# An antibody Fv against the exodeoxyribonuclease 7 small subunit

A lone tyrosine is the only aromatic residue in this site on the exodeoxyribonuclease 7 small subunit from Alphaproteobacteria. Around it, lysines and acidic residues border an aliphatic patch on a helix, with an N-terminal loop alongside.

Target sequence: MNENKKKDISFEEAMKDLEKIVEELNNGDLDLEKAINAYEKGVVLKNICEEKLKNAKERVEKIKPDDLEKV

Starting Fv: VH: EVKLEESGGGLVQPGRSMKLSCVASGFESDLIIMNWVRQSPEKGLEWIAQIISIDEYRETYYSDSVKGRFTISRDDSKSSVYLQMKNLRSEDMGIYYCTWERIGSINWGQGTSVTVSS VL: DVVMTQTPLSLPVSLGDQASISCRSSQSLLDSDGHNQLHWYLQKPGQSPKLLIHRASNRASGVPDRFSGSGSGTDFTLKISRVEAEDLGVYFCSQQLQYPYTFGGGTKLELK

In silico complex, binder last:
């Protein structure tokens, strides 16, 4: 029995899905209701990507230069 | 008309568990962003957890006060969002609301009351 | 956490008065698209909060035009041009730019 399985989205997956939504909107095949739904998904995906980049930036800012590498 | 209906609240002893449910109806678009927010006289309105759902993908966020103790989840077949609360403390007492947020709109349920008392 | 500070805590009015409620955030609420992620709610006794204003200045559906929101960045104001009996209750501001979402402490609009 699987517990409530959550599937976290990676930054790369979110970017890929965002790119697909942008392509869908650019093609012009969606009716108004579907276009509004796609736009809302795109905004959500954009925000997920931004949050993941913020977290990655914070992790990098905690690394001392000497910890990375010595010549 | 969009309707959110919470249930599962009541009296619980400290250290015990409780599961809240929120059933959504009347929506015409995907339930992408759902939250739990609680209200108490002591702390006012306090955001607790969020689940973001896009197709098969789920992303969850928690306030620090509940991380590790509460789990938000979703069942698409029942149009439902849940809050599993473990190791309840007196500071968890309040009215718990389910919300559905969208661009330019947010719906709130009526709330379900959680009392933590020995 | 972004701290949201509302003033006043209580605002006694007479019907027909203009009312003004302030909300200040500890950090800017402008997002990368130039929208202020600041929202206003009204909670009437025994009810859940209801959205009045989203993104600082946009009235939600069905909200009368006597309600207006203004401000940007860290300082925001909700105005009611002519208070009616149905406007009484507790007003909250909220930010949804950063996790955790945070709320102001509330302003009770009540009759003198």
């Amino acid at each position: 029995m699987n517990e409530n399985k959550k599937k976290d989205i990676s930054f790369e997956e979110a970017m890929k899905d965002l790119e697909k939504i942008v392509e869908e909107l650019n093609n012009g095949d969606l009716d108004l209701e579907k276009a509004i739904n796609a736009y809302e998904k795109g905004v959500v995906l954009k925000n997920i990507c931004e949050e993941k980049l913020k977290n990655a930036k914070e992790r990098v800012e905690k690394i001392k230069p000497d910890d990375l590498e010595k010549v | 008309e969009v309707k959110l209906e919470e249930s599962g609240g009541g009296l619980v002893q400290p250290g015990r568990s409780m599961k809240l449910s929120c059933v959504a109806s009347g929506f015409e678009s995907d339930l992408i962003i759902m939250n739990w927010v609680r209200q108490s006289p002591e702390k006012g309105l306090e955001w607790i957890a969020q689940i973001i759902s896009i197709d098969e993908y789920r992303e969850t966020y928690y306030s620090d006060s509940v991380k590790g103790r509460f789990t938000i989840s979703r069942d698409d077949s029942k149009s439902s969002v849940y809050l599993q609360m473990k190791n309840l403390r007196s500071e968890d007492m309040g009215i718990y609301y389910c919300t559905w947020e969208r661009i330019g709109s947010i719906n709130w349920g009526q709330g379900t009351s959680v009392t933590v008392s020995s | 956490d972004v701290v949201m500070t509302q003033t006043p805590l209580s605002l006694p009015v007479s019907l027909g008065d203009q009312a003004s409620i302030s909300c200040r955030s500890s950090q800017s609420l402008l997002d990368s698209d130039g929208h202020n992620q600041l929202h206003w709610y009204l909670q009437k006794p025994g009810q859940s909060p209801k959205l009045l204003i989203h993104r600082a200045s946009n009235r939600a559906s069905g909200v009368p035009d006597r309600f207006s929101g203004s401000g940007s960045g860290t300082d925001f104001t909700l105005k009611i041009s002519r208070v009616e009996a149905e406007d009484l209750g507790v007003y909250f501001c909220s930010q949804q730019l950063q996790y955790p979402y945070t709320f102001g402490g509330g302003t009770k609009l009540e009759l003198k």

Structures and effects are all computed, not measured, and each effect reflects how favorable the modelled interface looks. Each mutant is compared with the parent, the best design so far, which it replaces only if predicted to improve binding. Numbering runs sequentially along each chain, and residues labelled heavy-chain or light-chain belong to the binder.

## Heavy-chain Glu28Lys

Heavy-chain Glu28, in CDR-H1, lies near the like charge of target Glu33. Reversing its charge is predicted to leave binding about the same. The lysine touches Glu33 without forming a salt bridge, so the original repulsion probably costs little.

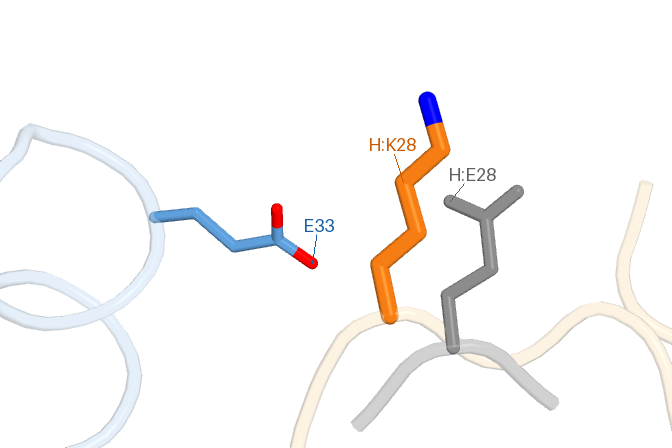
Heavy-chain Glu28Lys beside target Glu33, with the old side chain gray, the new one orange and target residues blue. Each close-up shows one of several predicted models, with close polar atoms joined by dashes; the text counts only contacts that most of the models share.

## Light-chain His35Asn

Light-chain His35, in CDR-L1, has no steady contact with the target. Predicted binding hardly moves with asparagine, which likewise finds no partner.

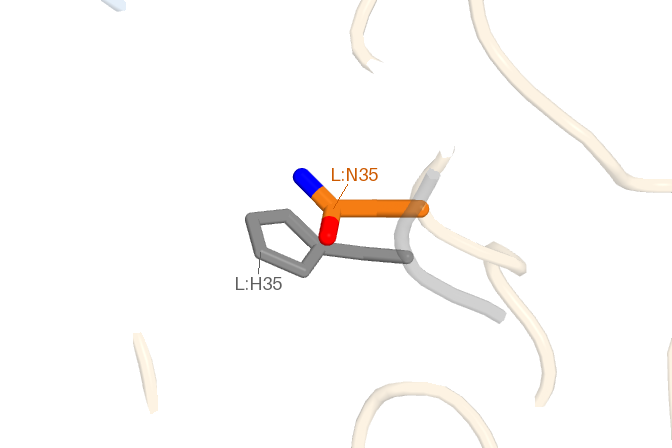
Light-chain His35Asn, with no target residue close enough to draw.

## Light-chain Leu30Ile

Light-chain Leu30, in the same loop, also sits clear of the target. The mutant is predicted to bind much like the parent. Isoleucine stays out of contact too, which likely explains the tolerance.

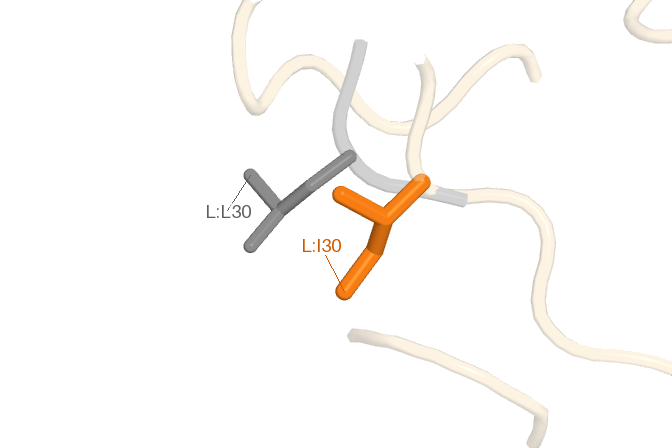
Light-chain Leu30Ile, with no target residue in drawing range.

## Heavy-chain Ile33Glu

Heavy-chain Ile33, in CDR-H1, rests against target Val44. Glutamate makes no appreciable difference to predicted binding. It still touches Val44, perhaps through its methylene groups, while contacts elsewhere reshuffle.

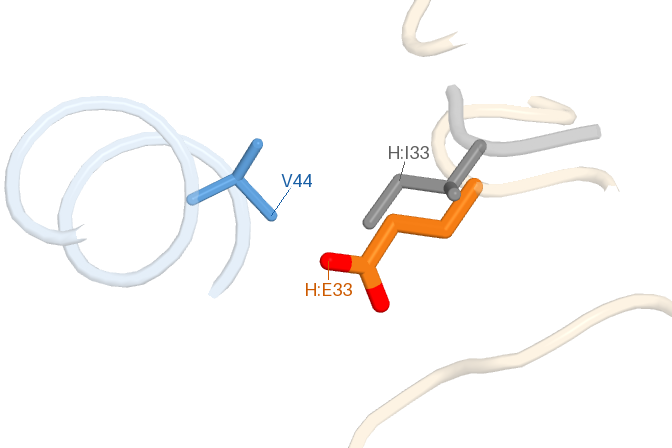
Heavy-chain Ile33Glu beside target Val44.

## Heavy-chain Tyr57Gln/Glu59Val and light-chain Ser32Arg

In CDR-H2, heavy-chain Tyr57 lies against target Lys7 and Ile9. Heavy-chain Glu59 forms a salt bridge with target Lys52 and a hydrogen bond to the Ile9 backbone, but sits near the like-charged Asp8. Light-chain Ser32 hydrogen-bonds to target Glu50.

Together the edits leave predicted binding essentially unchanged. The glutamine and valine both touch Ile9, while the arginine only grazes Glu50. Relief of the Asp8 repulsion may offset the lost polar bonds.

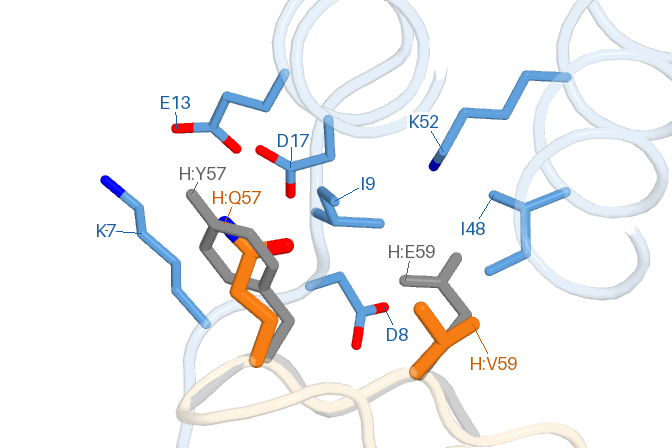
Heavy-chain Tyr57Gln/Glu59Val among target Lys7, Asp8, Ile9, Ile48 and Lys52.

## Heavy-chain Ile54Ser/Tyr57Leu

Heavy-chain Ile54, in CDR-H2, covers target Val44 and Leu45, while heavy-chain Tyr57 meets target Lys7 and Ile9. This pair is predicted to impair binding. The mutant cannot be placed reliably, so its contacts are unknown. Lost hydrophobic cover is a plausible cause, though neither edit is isolated.

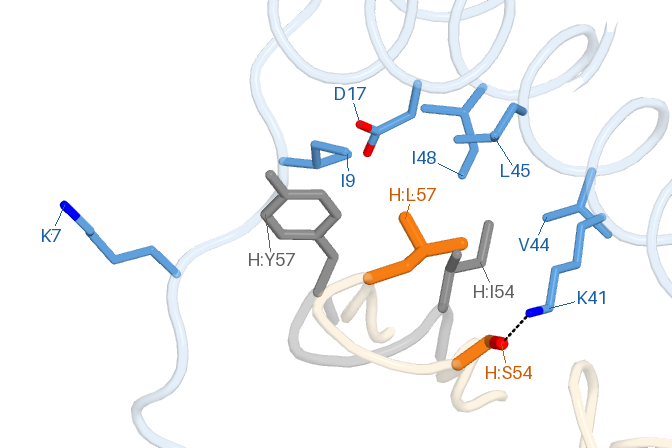
Heavy-chain Ile54Ser/Tyr57Leu near target Lys7, Ile9, Val44 and Leu45.

## Heavy-chain Asp30Leu/Glu59Arg

Heavy-chain Asp30, in CDR-H1, hydrogen-bonds to target Asn37 and pairs with Lys41. Heavy-chain Glu59 bridges to target Lys52 beside Asp8.

The combination is predicted to improve binding and becomes the parent. The leucine merely touches Asn37. The arginine reaches target Ile48 and forms salt bridges with Asp8 and Glu51, which may outweigh its closeness to the positive Lys52.

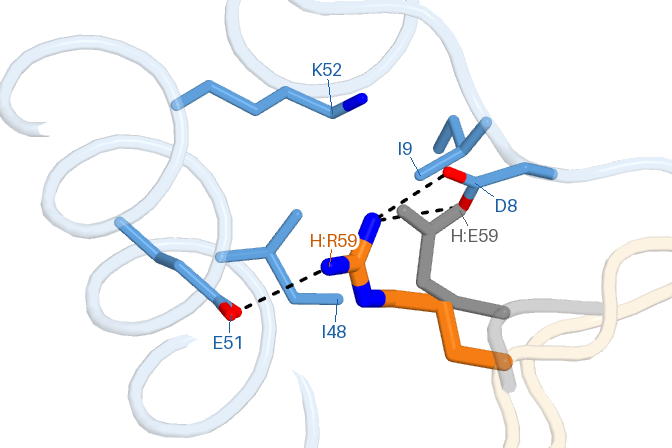
Heavy-chain Glu59Arg among target Asp8, Ile48, Glu51 and Lys52.

## Heavy-chain Arg59Glu

This edit returns heavy-chain Arg59, the partner of target Asp8 and Glu51, to glutamate while keeping heavy-chain Leu30. It is predicted to impair binding severely, and no dependable pose emerges. What remains is the starting design with Asp30Leu alone, so the arginine appears to have been masking a costly leucine.

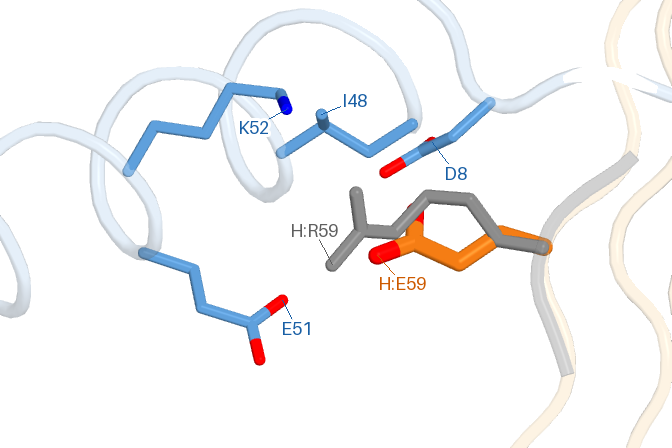
Heavy-chain Arg59Glu laid onto the parent's pose, near target Asp8, Ile48, Glu51 and Lys52.

## Heavy-chain Leu30Asp

Heavy-chain Leu30 leans on target Asn37 without polar bonds. Restoring aspartate is predicted to improve binding, giving a new parent that differs from the start only by heavy-chain Glu59Arg. The aspartate hydrogen-bonds to Asn37 again, now with a backbone bond as well. A carboxylate probably suits this polar spot because it accepts hydrogen bonds that a leucine side chain cannot.

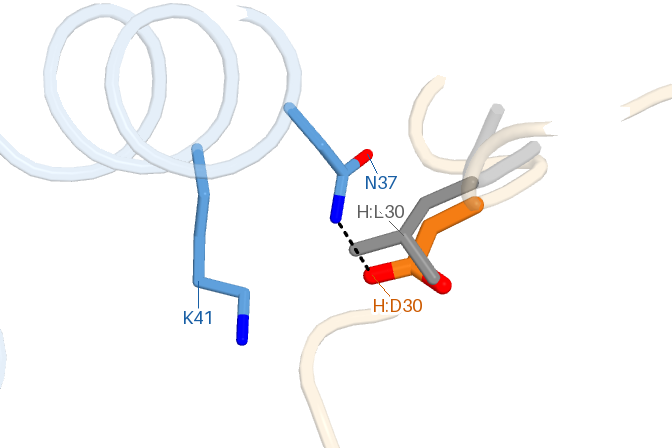
Heavy-chain Leu30Asp beside target Asn37 and Lys41.

## Heavy-chain Ile54Leu/Arg59Glu/Ile103Met

Heavy-chain Ile54 contacts target Lys41, Val44 and Leu45, and heavy-chain Arg59 pairs with target Asp8 and Glu51. Heavy-chain Ile103, in CDR-H3, nestles against target Tyr39, Glu40 and Val43.

The three edits are predicted to impair binding. The leucine keeps the same neighbors, but the methionine loses Val43. The glutamate trades the arginine's bridges for one to Lys52 and faces Asp8 again. Any of these changes could contribute.

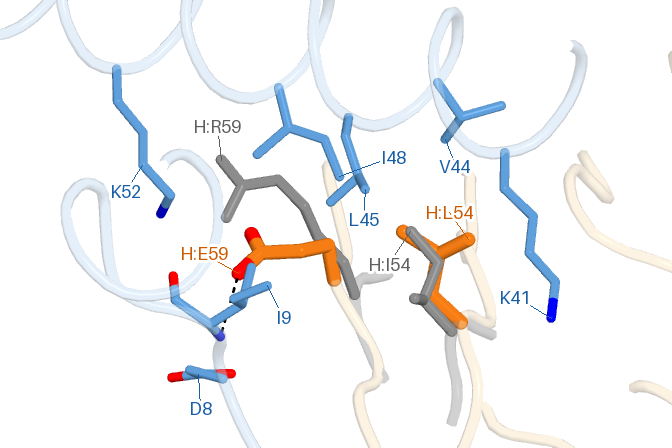
Heavy-chain Ile54Leu/Arg59Glu near target Asp8, Lys41, Val44, Leu45 and Lys52.

## Heavy-chain Ile54Leu/Arg59Glu

Here heavy-chain Ile103 stays, and only the residues facing the target's Val44 patch and Asp8/Glu51 pair change. This too is predicted to impair binding, so the methionine is not needed for a loss. Both new side chains make the same contacts as in the triple mutant. Undoing the earlier gain from arginine is a likely cause, with the leucine's share unresolved.

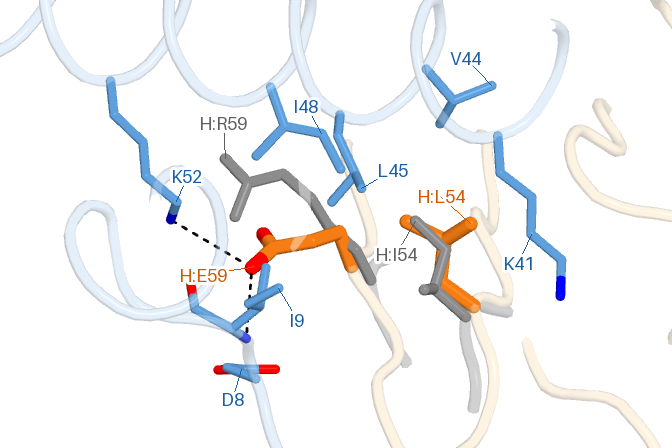
Heavy-chain Ile54Leu/Arg59Glu among target Asp8, Ile9, Val44, Leu45 and Lys52.

## Heavy-chain Tyr57Arg

In this parent, heavy-chain Tyr57 touches target Lys7, Ile9 and Glu13, and hydrogen-bonds to Glu13. Arginine is predicted to impair binding. It gains salt bridges to target Glu13 and Asp17 but leaves Lys7 and Ile9, and heavy-chain Ile54 slips off target Val44. The charge pairs apparently cannot repay the lost packing, consistent with the tolerated glutamine having kept Ile9.

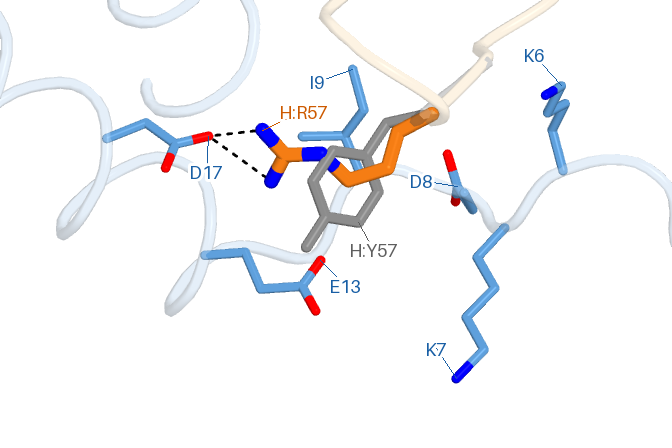
Heavy-chain Tyr57Arg near target Lys7, Ile9, Glu13 and Asp17.

## Heavy-chain Ile32Val/Ser53Leu/Arg59Glu

Heavy-chain Ile32, in CDR-H1, sits against target Lys41 and Val44. Heavy-chain Ser53, in CDR-H2, has no steady contact, and heavy-chain Arg59 bridges to target Asp8 and Glu51.

This mutant is predicted to improve binding greatly and becomes the parent. The valine drops out of steady contact, while neighboring heavy-chain Leu31 gains target Glu40 and Lys41. The new leucine lies along target Lys6, and the glutamate touches Ile9 and Ile48 and bridges to Lys52.

The smaller valine may let CDR-H1 reseat while the leucine adds contact with the target's loop. Because the glutamate restores the starting residue, the gain over the start comes from Ile32Val/Ser53Leu, whose separate effects are unknown.

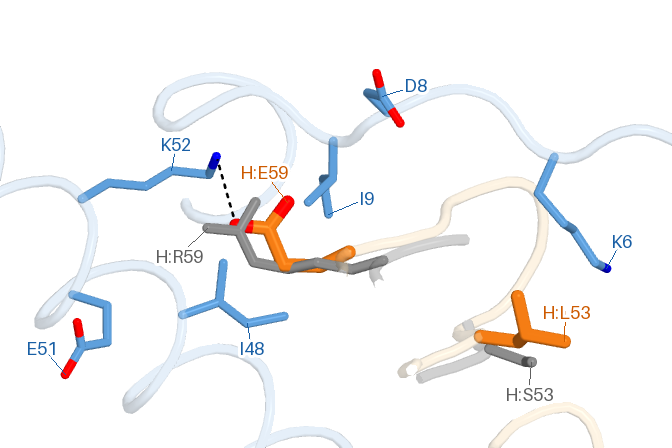
Heavy-chain Ser53Leu/Arg59Glu near target Lys6, Ile9, Ile48 and Lys52.

## Light-chain Leu30Ile/His35Asn

Light-chain Leu30 remains clear of the target, and light-chain His35 now brushes target Tyr39. Predicted binding holds about steady with both edits. Neither new residue makes a lasting contact, suggesting that both positions are peripheral.

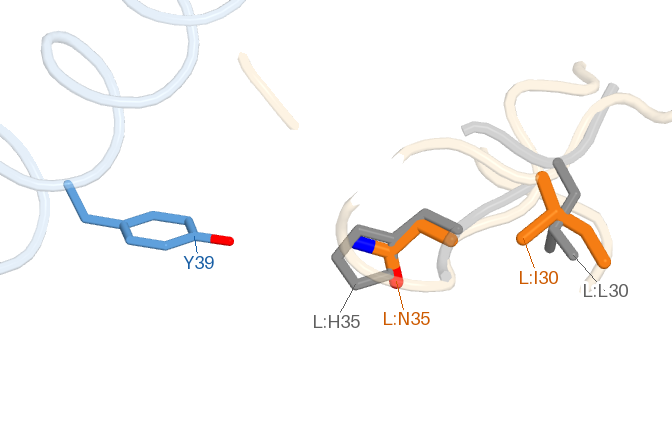
Light-chain Leu30Ile/His35Asn near target Tyr39.

## Heavy-chain Ile54Leu/Glu56Pro

Heavy-chain Ile54 contacts target Lys41 and Leu45, and heavy-chain Glu56, also in CDR-H2, shares a backbone hydrogen bond with target Lys7. The pair is predicted to impair binding. Both positions keep those contacts, but heavy-chain Asp55 loses its backbone bond to target Lys6 and its bridge to Lys41. Proline's rigidity or leucine's different branching may distort the loop.

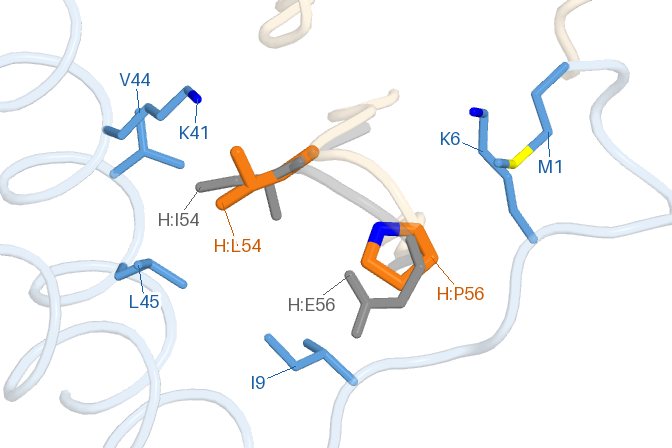
Heavy-chain Ile54Leu/Glu56Pro near target Lys6, Ile9, Lys41 and Leu45.

## The resulting design and what the predictions favor

The best design is the starting Fv with heavy-chain Ile32Val/Ser53Leu. It is predicted to bind far better than the start, with a confidently modelled interface.

Final Fv: VH: EVKLEESGGGLVQPGRSMKLSCVASGFESDLVIMNWVRQSPEKGLEWIAQIILIDEYRETYYSDSVKGRFTISRDDSKSSVYLQMKNLRSEDMGIYYCTWERIGSINWGQGTSVTVSS VL: DVVMTQTPLSLPVSLGDQASISCRSSQSLLDSDGHNQLHWYLQKPGQSPKLLIHRASNRASGVPDRFSGSGSGTDFTLKISRVEAEDLGVYFCSQQLQYPYTFGGGTKLELK

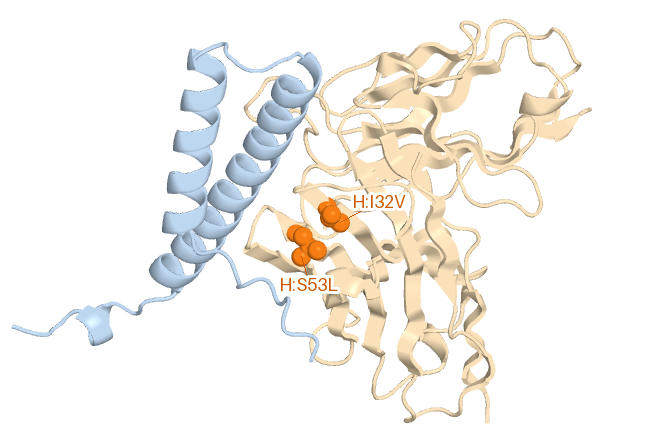
The final complex, with the target pale blue, the binder pale orange and side chains that differ from the start as orange spheres.

The predictions favor aliphatic side chains over the target's Lys41, Val44, Leu45 and Ile48, supplied by heavy-chain Leu31, Ile52 and Ile54. Heavy-chain Ile103 covers target Tyr39 and Val43. Along the target's Lys6 to Ile9 stretch, they favor backbone hydrogen bonds from CDR-H2, supported by heavy-chain Leu53 and Tyr57, with the smaller Val32 in CDR-H1.

Around this core, the modelled interface matches charges. Heavy-chain Asp30 and Asp55 meet target Lys41, heavy-chain Arg102 meets target Glu40, and light-chain Asp33 meets target Lys46. Heavy-chain position 59 depends on context: arginine is favored with the original Ile32 and Ser53, but the best design carries glutamate, and arginine is untested in that setting.

The predictions disfavor leucine at heavy-chain position 30 and arginine at 57. Replacing heavy-chain Ile54 also warrants caution, since every such mutant is predicted to impair binding, although always alongside other edits. The edits tried at light-chain positions 30 and 35 offer no predicted gain.